The chemical problem at this site on the Bet v I/Major latex protein domain-containing protein from Acereae was one of mixed character. A loop of proline, threonine and alanine offered small surfaces to pack against, while nearby helices set tyrosine and methionine among polar and charged groups. A binder had to cover the nonpolar parts without stripping water from charges that it could not pair with.

Target sequence: MKSMEGEVVLNIPAEKAWKMYRDNKIISKINPEMLAQATYLEGDGSPGSLRLFKLGPAVQKYVKESTEKIEKVEAGRSVTYLVIEGDLKNMYDPYRVTFSFIPMEGKEKEMCIAQWKAEFQPRTPATPPPDKARDAALGFLKSFDKFQLSY

Starting design, a minibinder of 73 residues: GAFERILAKLEAATPEEARFILMTPFNAYVLAFRRRYNRRHRHLEPGELKRRRDAEINKKAARLAAIYRRKQQ

The predicted pose of the binder on its target:
Amino acid sequence: MKSMEGEVVLNIPAEKAWKMYRDNKIISKINPEMLAQATYLEGDGSPGSLRLFKLGPAVQKYVKESTEKIEKVEAGRSVTYLVIEGDLKNMYDPYRVTFSFIPMEGKEKEMCIAQWKAEFQPRTPATPPPDKARDAALGFLKSFDKFQLSY
Amino acid sequence: GAFERILAKLEAATPEEARFILMTPFNAYVLAFRRRYNRRHRHLEPGELKRRRDAEINKKAARLAAIYRRKQQ
Repeated sequence: MKSMEGEVVLNIPAEKAWKMYRDNKIISKINPEMLAQATYLEGDGSPGSLRLFKLGPAVQKYVKESTEKIEKVEAGRSVTYLVIEGDLKNMYDPYRVTFSFIPMEGKEKEMCIAQWKAEFQPRTPATPPPDKARDAALGFLKSFDKFQLSY
Repeated sequence: GAFERILAKLEAATPEEARFILMTPFNAYVLAFRRRYNRRHRHLEPGELKRRRDAEINKKAARLAAIYRRKQQ
């Protein structure tokens, strides 16, 4: 089992970034060039729910869609999911992601650290690590700043 | 066949082209290989089938990984 992680600083309180990530109507509007659609195939976002992401043109060379089974939710803080269908499932098994929104110490009402962490096993010895997926995830998280300002 | 075509393309590839080949054409090959292998060997116990199938895939992947590593140096 291998891991990879990254983070970006957002000029948004952690609670707000969390709500933007968790609400399908909001998350699909933040940066459609990267994430075009989010829906629940099953459930409402609690553990056991199935969330479908359809990705936008900016990232579709590698990943067009991803079906995620939510495994753990720490309300206001983090969500962990397992990719069960889609392009990433075809490259890694398992592929498990945790998104976290951590209040910036001393600036909790203004800023947060948004983190992406993946735990994965490449399906073959030749499968490259998911650095392109990490870069896309971090870029999408940074888009929250621009969307919040224009909302 | 299809694997040898992928291998030939990988041999001729730039480092970035090689990464794409491993992420997309080779992945598509692996998925198709799994389907064909499962159909041909459906008489085997599921665990044994998976073990043999994955061993064949890993042999092919090791050949491509060696080429890929050389291109990245």

All structures and binding effects described here were predicted by computation, and none was measured. The starting design could not be placed on the target with confidence.

## Candidate 1: L31V

L31V, in the binder's second helix, gave a predicted gain and was carried forward. The design now took up a defined position, with V31 against the target's N90. Valine is shorter than leucine and may have eased the helix into place, but without a reliable starting complex that remained a guess.

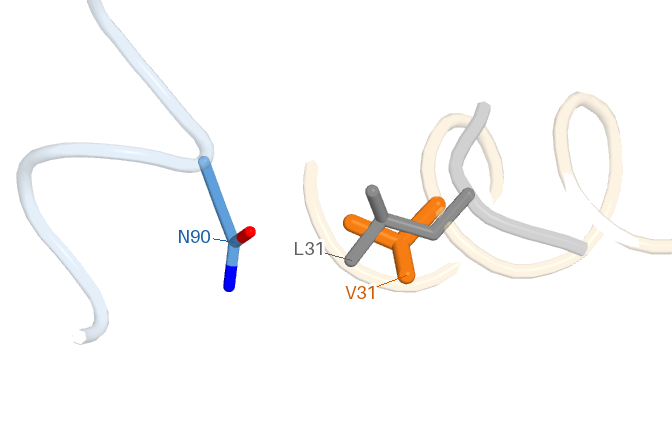
L31V beside target N90, with the old side chain in gray, the new one in orange and the target in blue. These views use one predicted model apiece and draw its polar contacts as dashes; only those that persist from model to model count as bonds in the text.

## Candidate 2: N27I

N27I, also in the second helix, left predicted binding about the same and was not kept. The asparagine had rested on target N90, and isoleucine reached M91 as well, while binder M23 picked up target Y92. A nonpolar side chain is a reasonable neighbour for methionine, yet the added packing brought no net benefit.

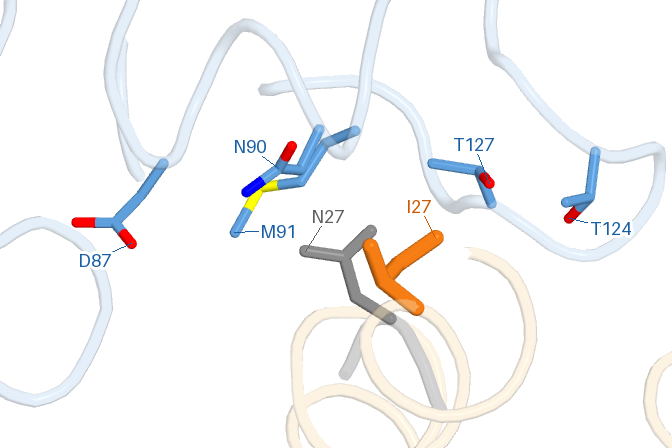
N27I with target D87, N90, M91, T124 and T127.

## Candidate 3: T24Y

The predicted effect of T24Y was negative. This second-helix threonine had only grazed target K61 and Y62, and with tyrosine the binder's placement became uncertain. A light contact need not mean spare room, and the ring may have been too large for the gap.

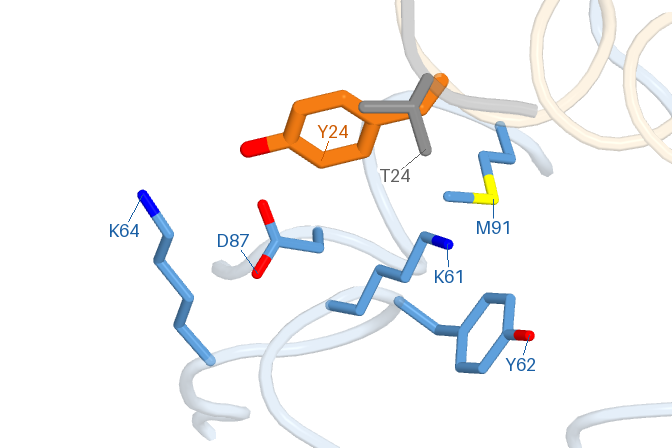
T24Y near target K61, Y62, K64, D87 and M91.

## Candidate 4: F20P

F20P made a poorer predicted binder than the best design so far. The phenylalanine had lain against target K61 and Y62, and the mutant had no dependable bound arrangement. Proline removed an aromatic surface suited to the lysine's carbon chain and the tyrosine ring and, lacking a backbone NH, may also have distorted the second helix.

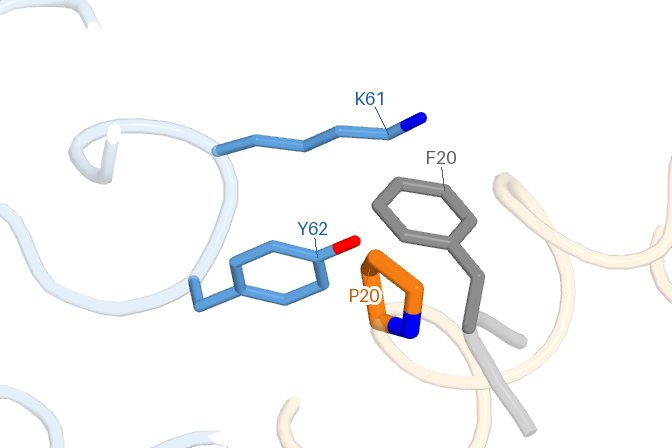
F20P facing target K61 and Y62.

## Candidate 5: A61L

In the third helix, A61L brought a predicted loss. The alanine's methyl group had touched P125 of the target loop, whereas the leucine variant could not be positioned reliably. Where a methyl already reached the target, a longer side chain probably pushed the surfaces apart.

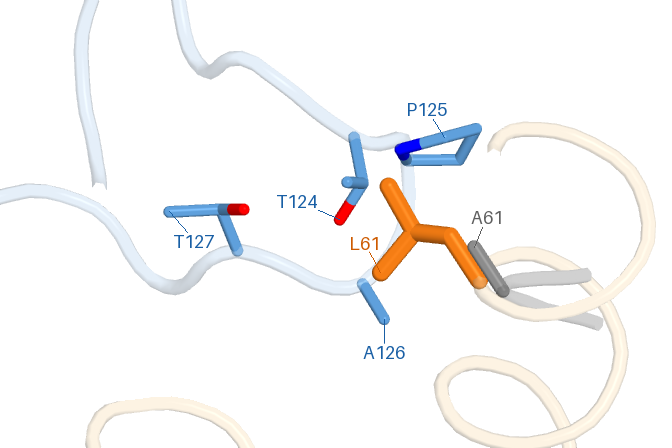
A61L overlaid on the earlier design's pose, with target T124, P125, A126 and T127.

## Candidate 6: R34V

R34V was expected to hurt binding. This second-helix arginine sat near target R123, an apparently unfavorable meeting of positive charges, yet replacing it left the complex poorly defined. The contacts did not explain the loss, although valine's weaker preference for helices may have contributed.

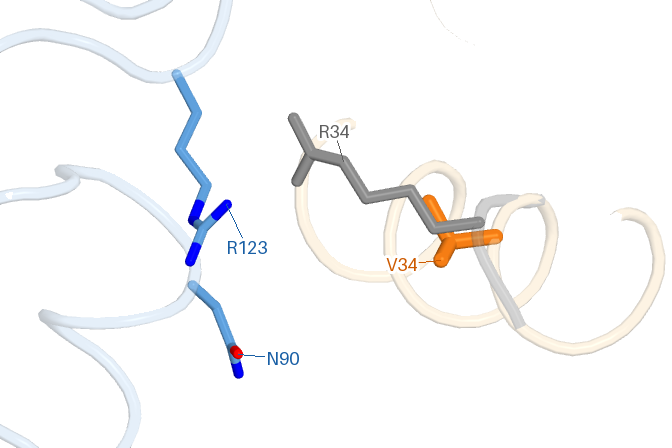
R34V with target N90 and R123.

## Candidate 7: E16Q

With E16Q, the modelled interface deteriorated. The glutamate, early in the second helix, had formed a salt bridge with target K132, and the mutant found no convincing position. Glutamine is nearly the same shape but neutral, which suggested that the negative charge mattered.

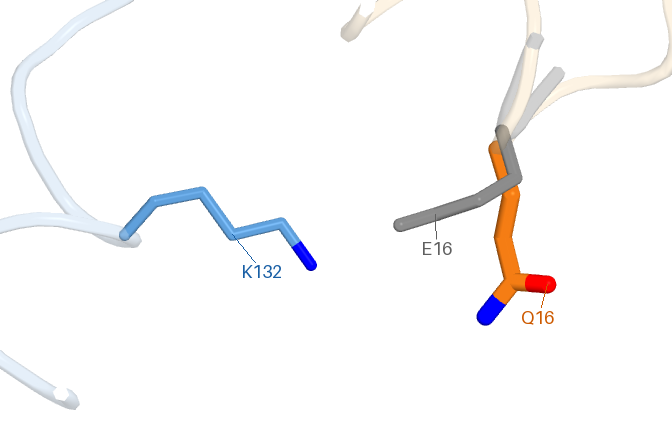
E16Q opposite target K132.

## Candidate 8: R19M

R19M produced a predicted loss. From the second helix, arginine had packed against target P128 and K132, hydrogen-bonded to the backbone of P129 and formed a salt bridge with D131. Methionine offers a long chain without that polar head, a plausible reason why the binding mode became uncertain.

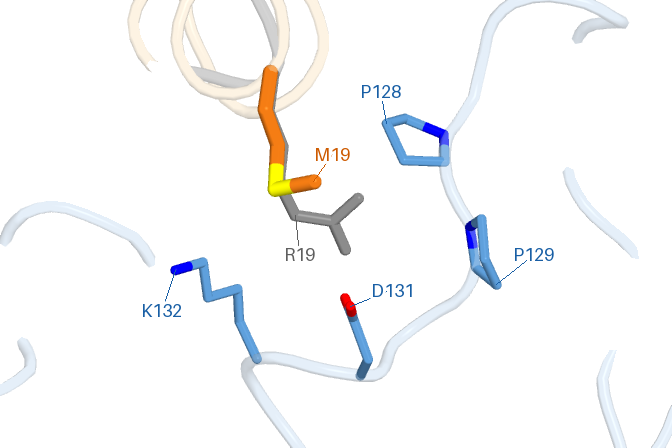
R19M superimposed on the earlier design's pose, with target P128, P129, D131 and K132.

## Candidate 9: R19Q

R19Q was a better predicted binder, and the mutation joined L31V in the best design so far. Glutamine retained the packing on target P128 and K132, gave up the backbone bond to P129 and replaced the salt bridge to D131 with a hydrogen bond. Set beside methionine, this suggested that the position needed a polar partner for D131 but no positive charge, which may have been a liability so near K132.

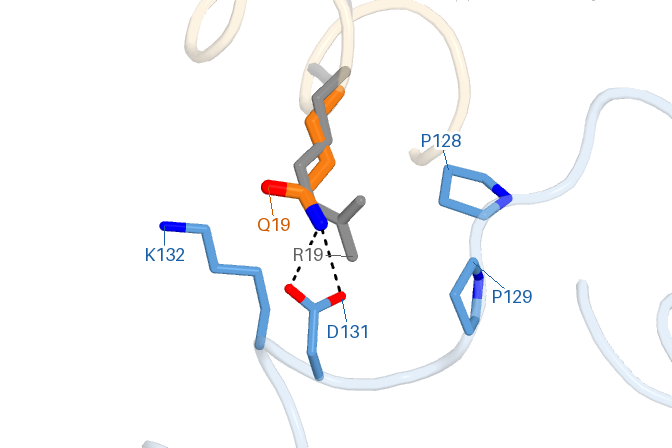
R19Q among target P128, P129, D131 and K132.

## Candidate 10: M23Y

M23Y, in the second helix, had a negative predicted effect. Methionine had nestled among target Y62, M91, P128 and K132. Tyrosine kept those neighbours and added hydrogen bonds to the backbone of P129 and D131 and to the D131 side chain, so the contacts alone did not account for the result. Perhaps the rigid ring fitted less comfortably, or the new bonds failed to repay the cost of displacing water.

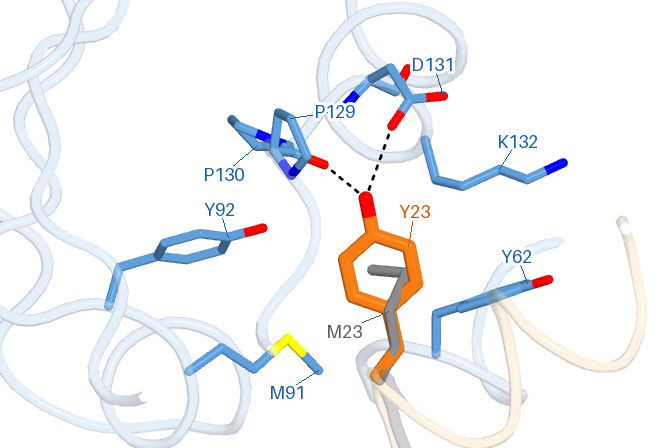
M23Y surrounded by target Y62, M91, Y92, P129, P130, D131 and K132.

## Candidate 11: A65I

The modelled interface deteriorated with A65I. This third-helix alanine had sat against target A126, and isoleucine left the binder without a trustworthy placement. As at binder position 61, the helix seemed to pass too close to the loop to accept a bulky, branched side chain.

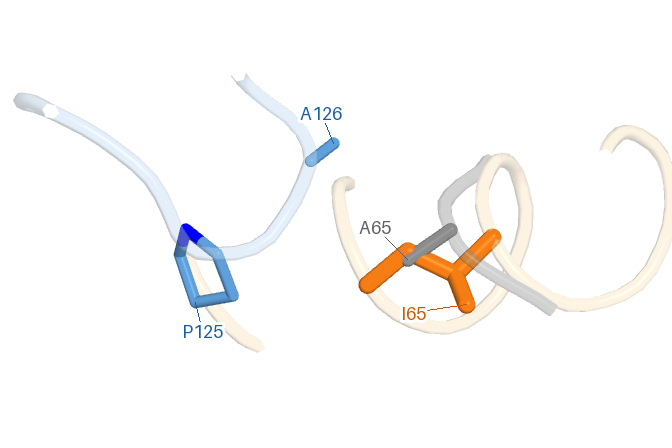
A65I next to target P125 and A126.

## Candidate 12: N27F

N27F caused a large predicted loss. Asparagine had leaned on target N90, but with phenylalanine no clear complex emerged. Since isoleucine had been tolerated here, the ring's size and shape were likelier causes than the loss of polarity.

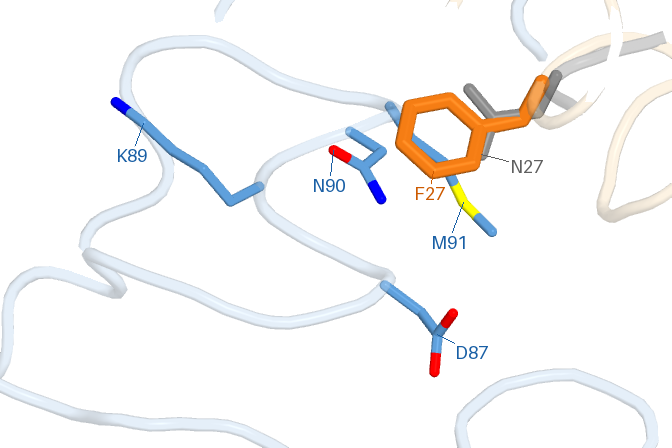
N27F laid over the earlier design's pose, with target D87, K89, N90 and M91.

## Candidate 13: E16D

E16D made no appreciable difference to predicted binding, and glutamate stayed. The salt bridge to target K132 dwindled to a marginal contact with the shorter aspartate. Together with the loss from E16Q, this suggested that a negative charge in the area counted for more than a closely formed ion pair.

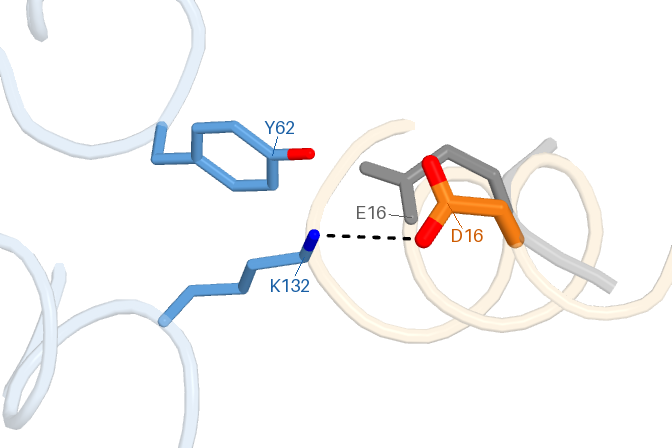
E16D with target Y62 and K132.

## Candidate 14: F20Y+R34Y+R39E

F20Y+R34Y+R39E, all in the second helix, gave a poorer predicted binder. Binder Y20 kept the phenylalanine's contact with target Y62 but lost K61. Binder Y34 removed the like-charge pairing with target R123 without forming a lasting contact, and position 39 had no stable partner on the target before or after. The lost packing might have mattered, but no single mutation could be blamed.

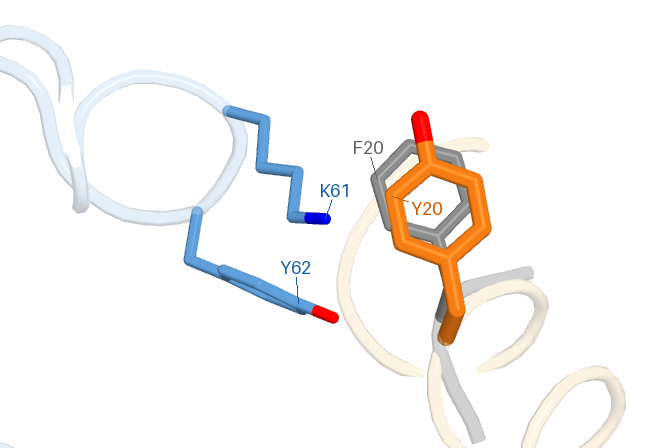
F20Y alongside target K61 and Y62.

## Candidate 15: L22M

L22M was expected to hurt badly. From the second helix, leucine had covered A126 and P128 of the target loop, and the methionine variant had no well-defined position. Both side chains are hydrophobic and similar in size, so the loop probably favored leucine's branched shape over a more flexible, unbranched chain.

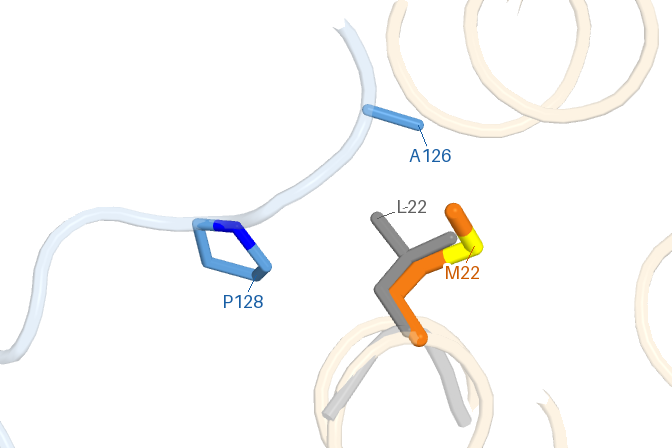
L22M against target A126 and P128.

## Candidate 16: A62L

The modelled interface improved with A62L, which was kept alongside L31V and R19Q. This third-helix alanine had made no persistent contact, whereas leucine reached target P125, although binder F26 and V30 lost their contacts with target T124. Unlike binder A61 and A65, which already touched the loop, A62 apparently had a gap to fill, and the proline ring offered a suitable nonpolar surface.

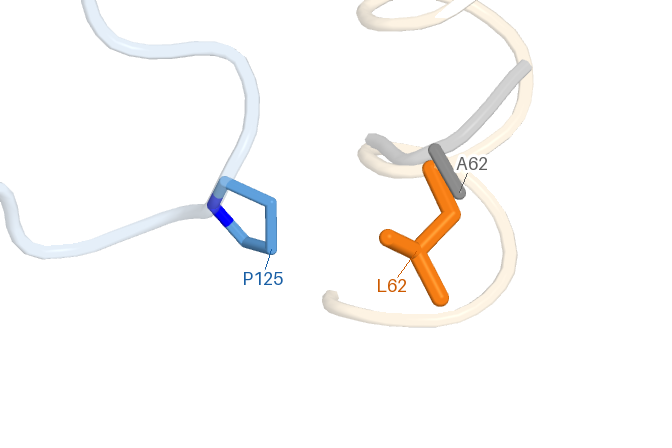
Binder mutation A62L beside target P125.

## Candidate 17: Q19F

The predicted effect of Q19F was strongly negative. Phenylalanine still packed against target P128 and K132 and also reached target Y62, but the hydrogen bond to D131 disappeared, and binder M23 lost touch with target Y62 and K132. The ring may have both crowded its neighbour and left the aspartate unpaired. Like methionine, it pointed to the value of a hydrogen-bond donor here.

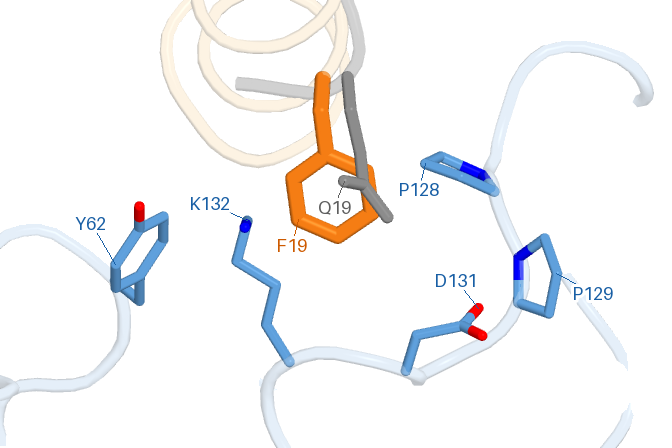
Q19F with target Y62, P128, P129, D131 and K132.

## Candidate 18: F26H+N27I+V31L

F26H+N27I+V31L yielded a predicted gain, and all three second-helix mutations were carried forward. At binder position 26, phenylalanine's contact with target A126 gave way to histidine's with T124, a plausible match of polar ring and threonine. Binder I27 lay on target N90 and M91, as the asparagine by then did, and the restored L31 met N90, as valine had. Binder M23 lost its contact with target K132.

The credit could not be divided. N27I had been neutral in an earlier background, and V31L undid an earlier gain, which hinted that a residue's worth depended on its neighbours.

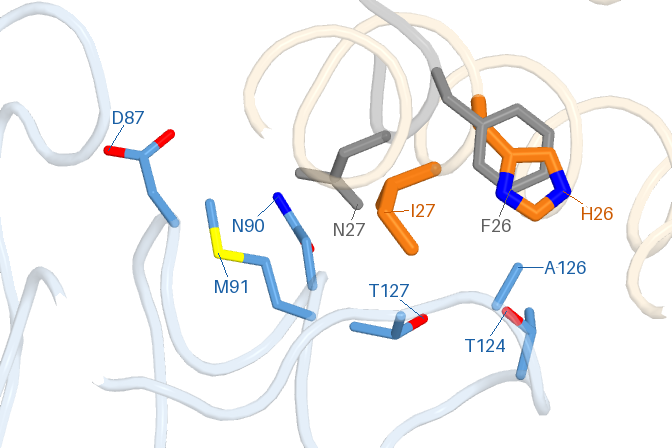
N27I and F26H with target D87, N90, M91, T124, A126 and T127.

## Candidate 19: P25E

P25E was expected to help and was kept. Neither residue made a sustained contact with the target, so the interface offered no direct explanation. Position 25 lay within the second helix, where replacing proline restored a backbone NH and may have steadied the segment carrying most of the binding side chains.

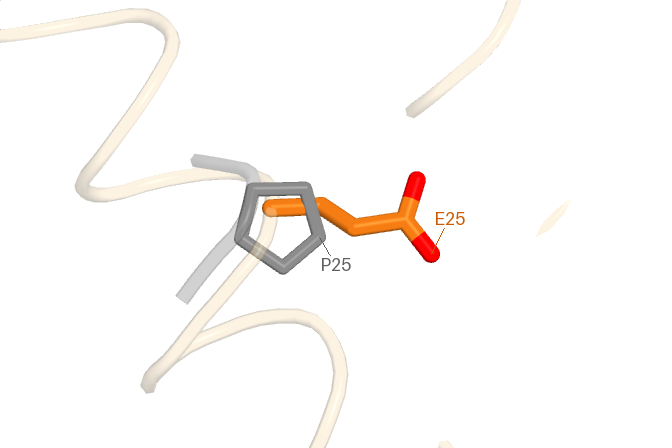
P25E on the binder, with no target residue near enough to be drawn.

## The resulting design

Candidate 19 was the best overall, a far better predicted binder than the start, with a confidently modelled interface. It differed from the starting design by R19Q+P25E+F26H+N27I+A62L, position 31 having returned to leucine.

Final sequence: GAFERILAKLEAATPEEAQFILMTEHIAYVLAFRRRYNRRHRHLEPGELKRRRDAEINKKALRLAAIYRRKQQ

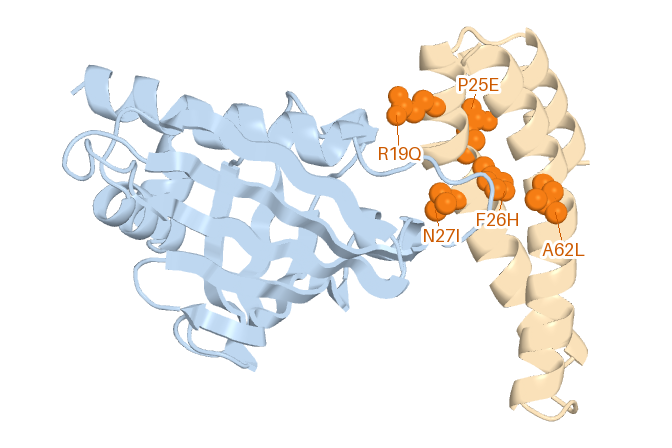
The whole final complex, with the target in pale blue, the binder in pale orange and the side chains that differ from the start as orange spheres.

## What this target wants from a binder

The predictions favored a close, largely nonpolar fit around the target loop from T124 to P128. The binder's third helix placed N58, A61 and L62 on target P125, A65 on A126 and Y68 on P128, while its second helix placed L22 on A126 and P128, and H26 and V30 on T124. Positions 61 and 65 did better small, position 62 benefited from leucine's reach, and position 22 strongly preferred leucine to methionine.

Against the target's helices, the predictions favored phenylalanine at binder position 20 for target K61 and Y62, and a flexible methionine at 23 among target Y62, M91 and P128. Medium-sized side chains at binder positions 27 and 31 suited target N90. The charged edge was best met by an acid at binder position 16, near target K132, and by a neutral hydrogen-bond donor, glutamine, at 19 for target D131. Away from the contacts, glutamate was preferred to proline at 25.

The changes to avoid, on these predictions, were aromatic rings at binder positions 19, 23, 24 and 27, proline in the second helix, and loss of the charge at 16 or the polar group at 19. Binder R34 was best left alone despite its like-charged neighbour, since neither candidate that replaced it fared well. Throughout, a side chain's fit appeared to matter more than how much of the target it touched.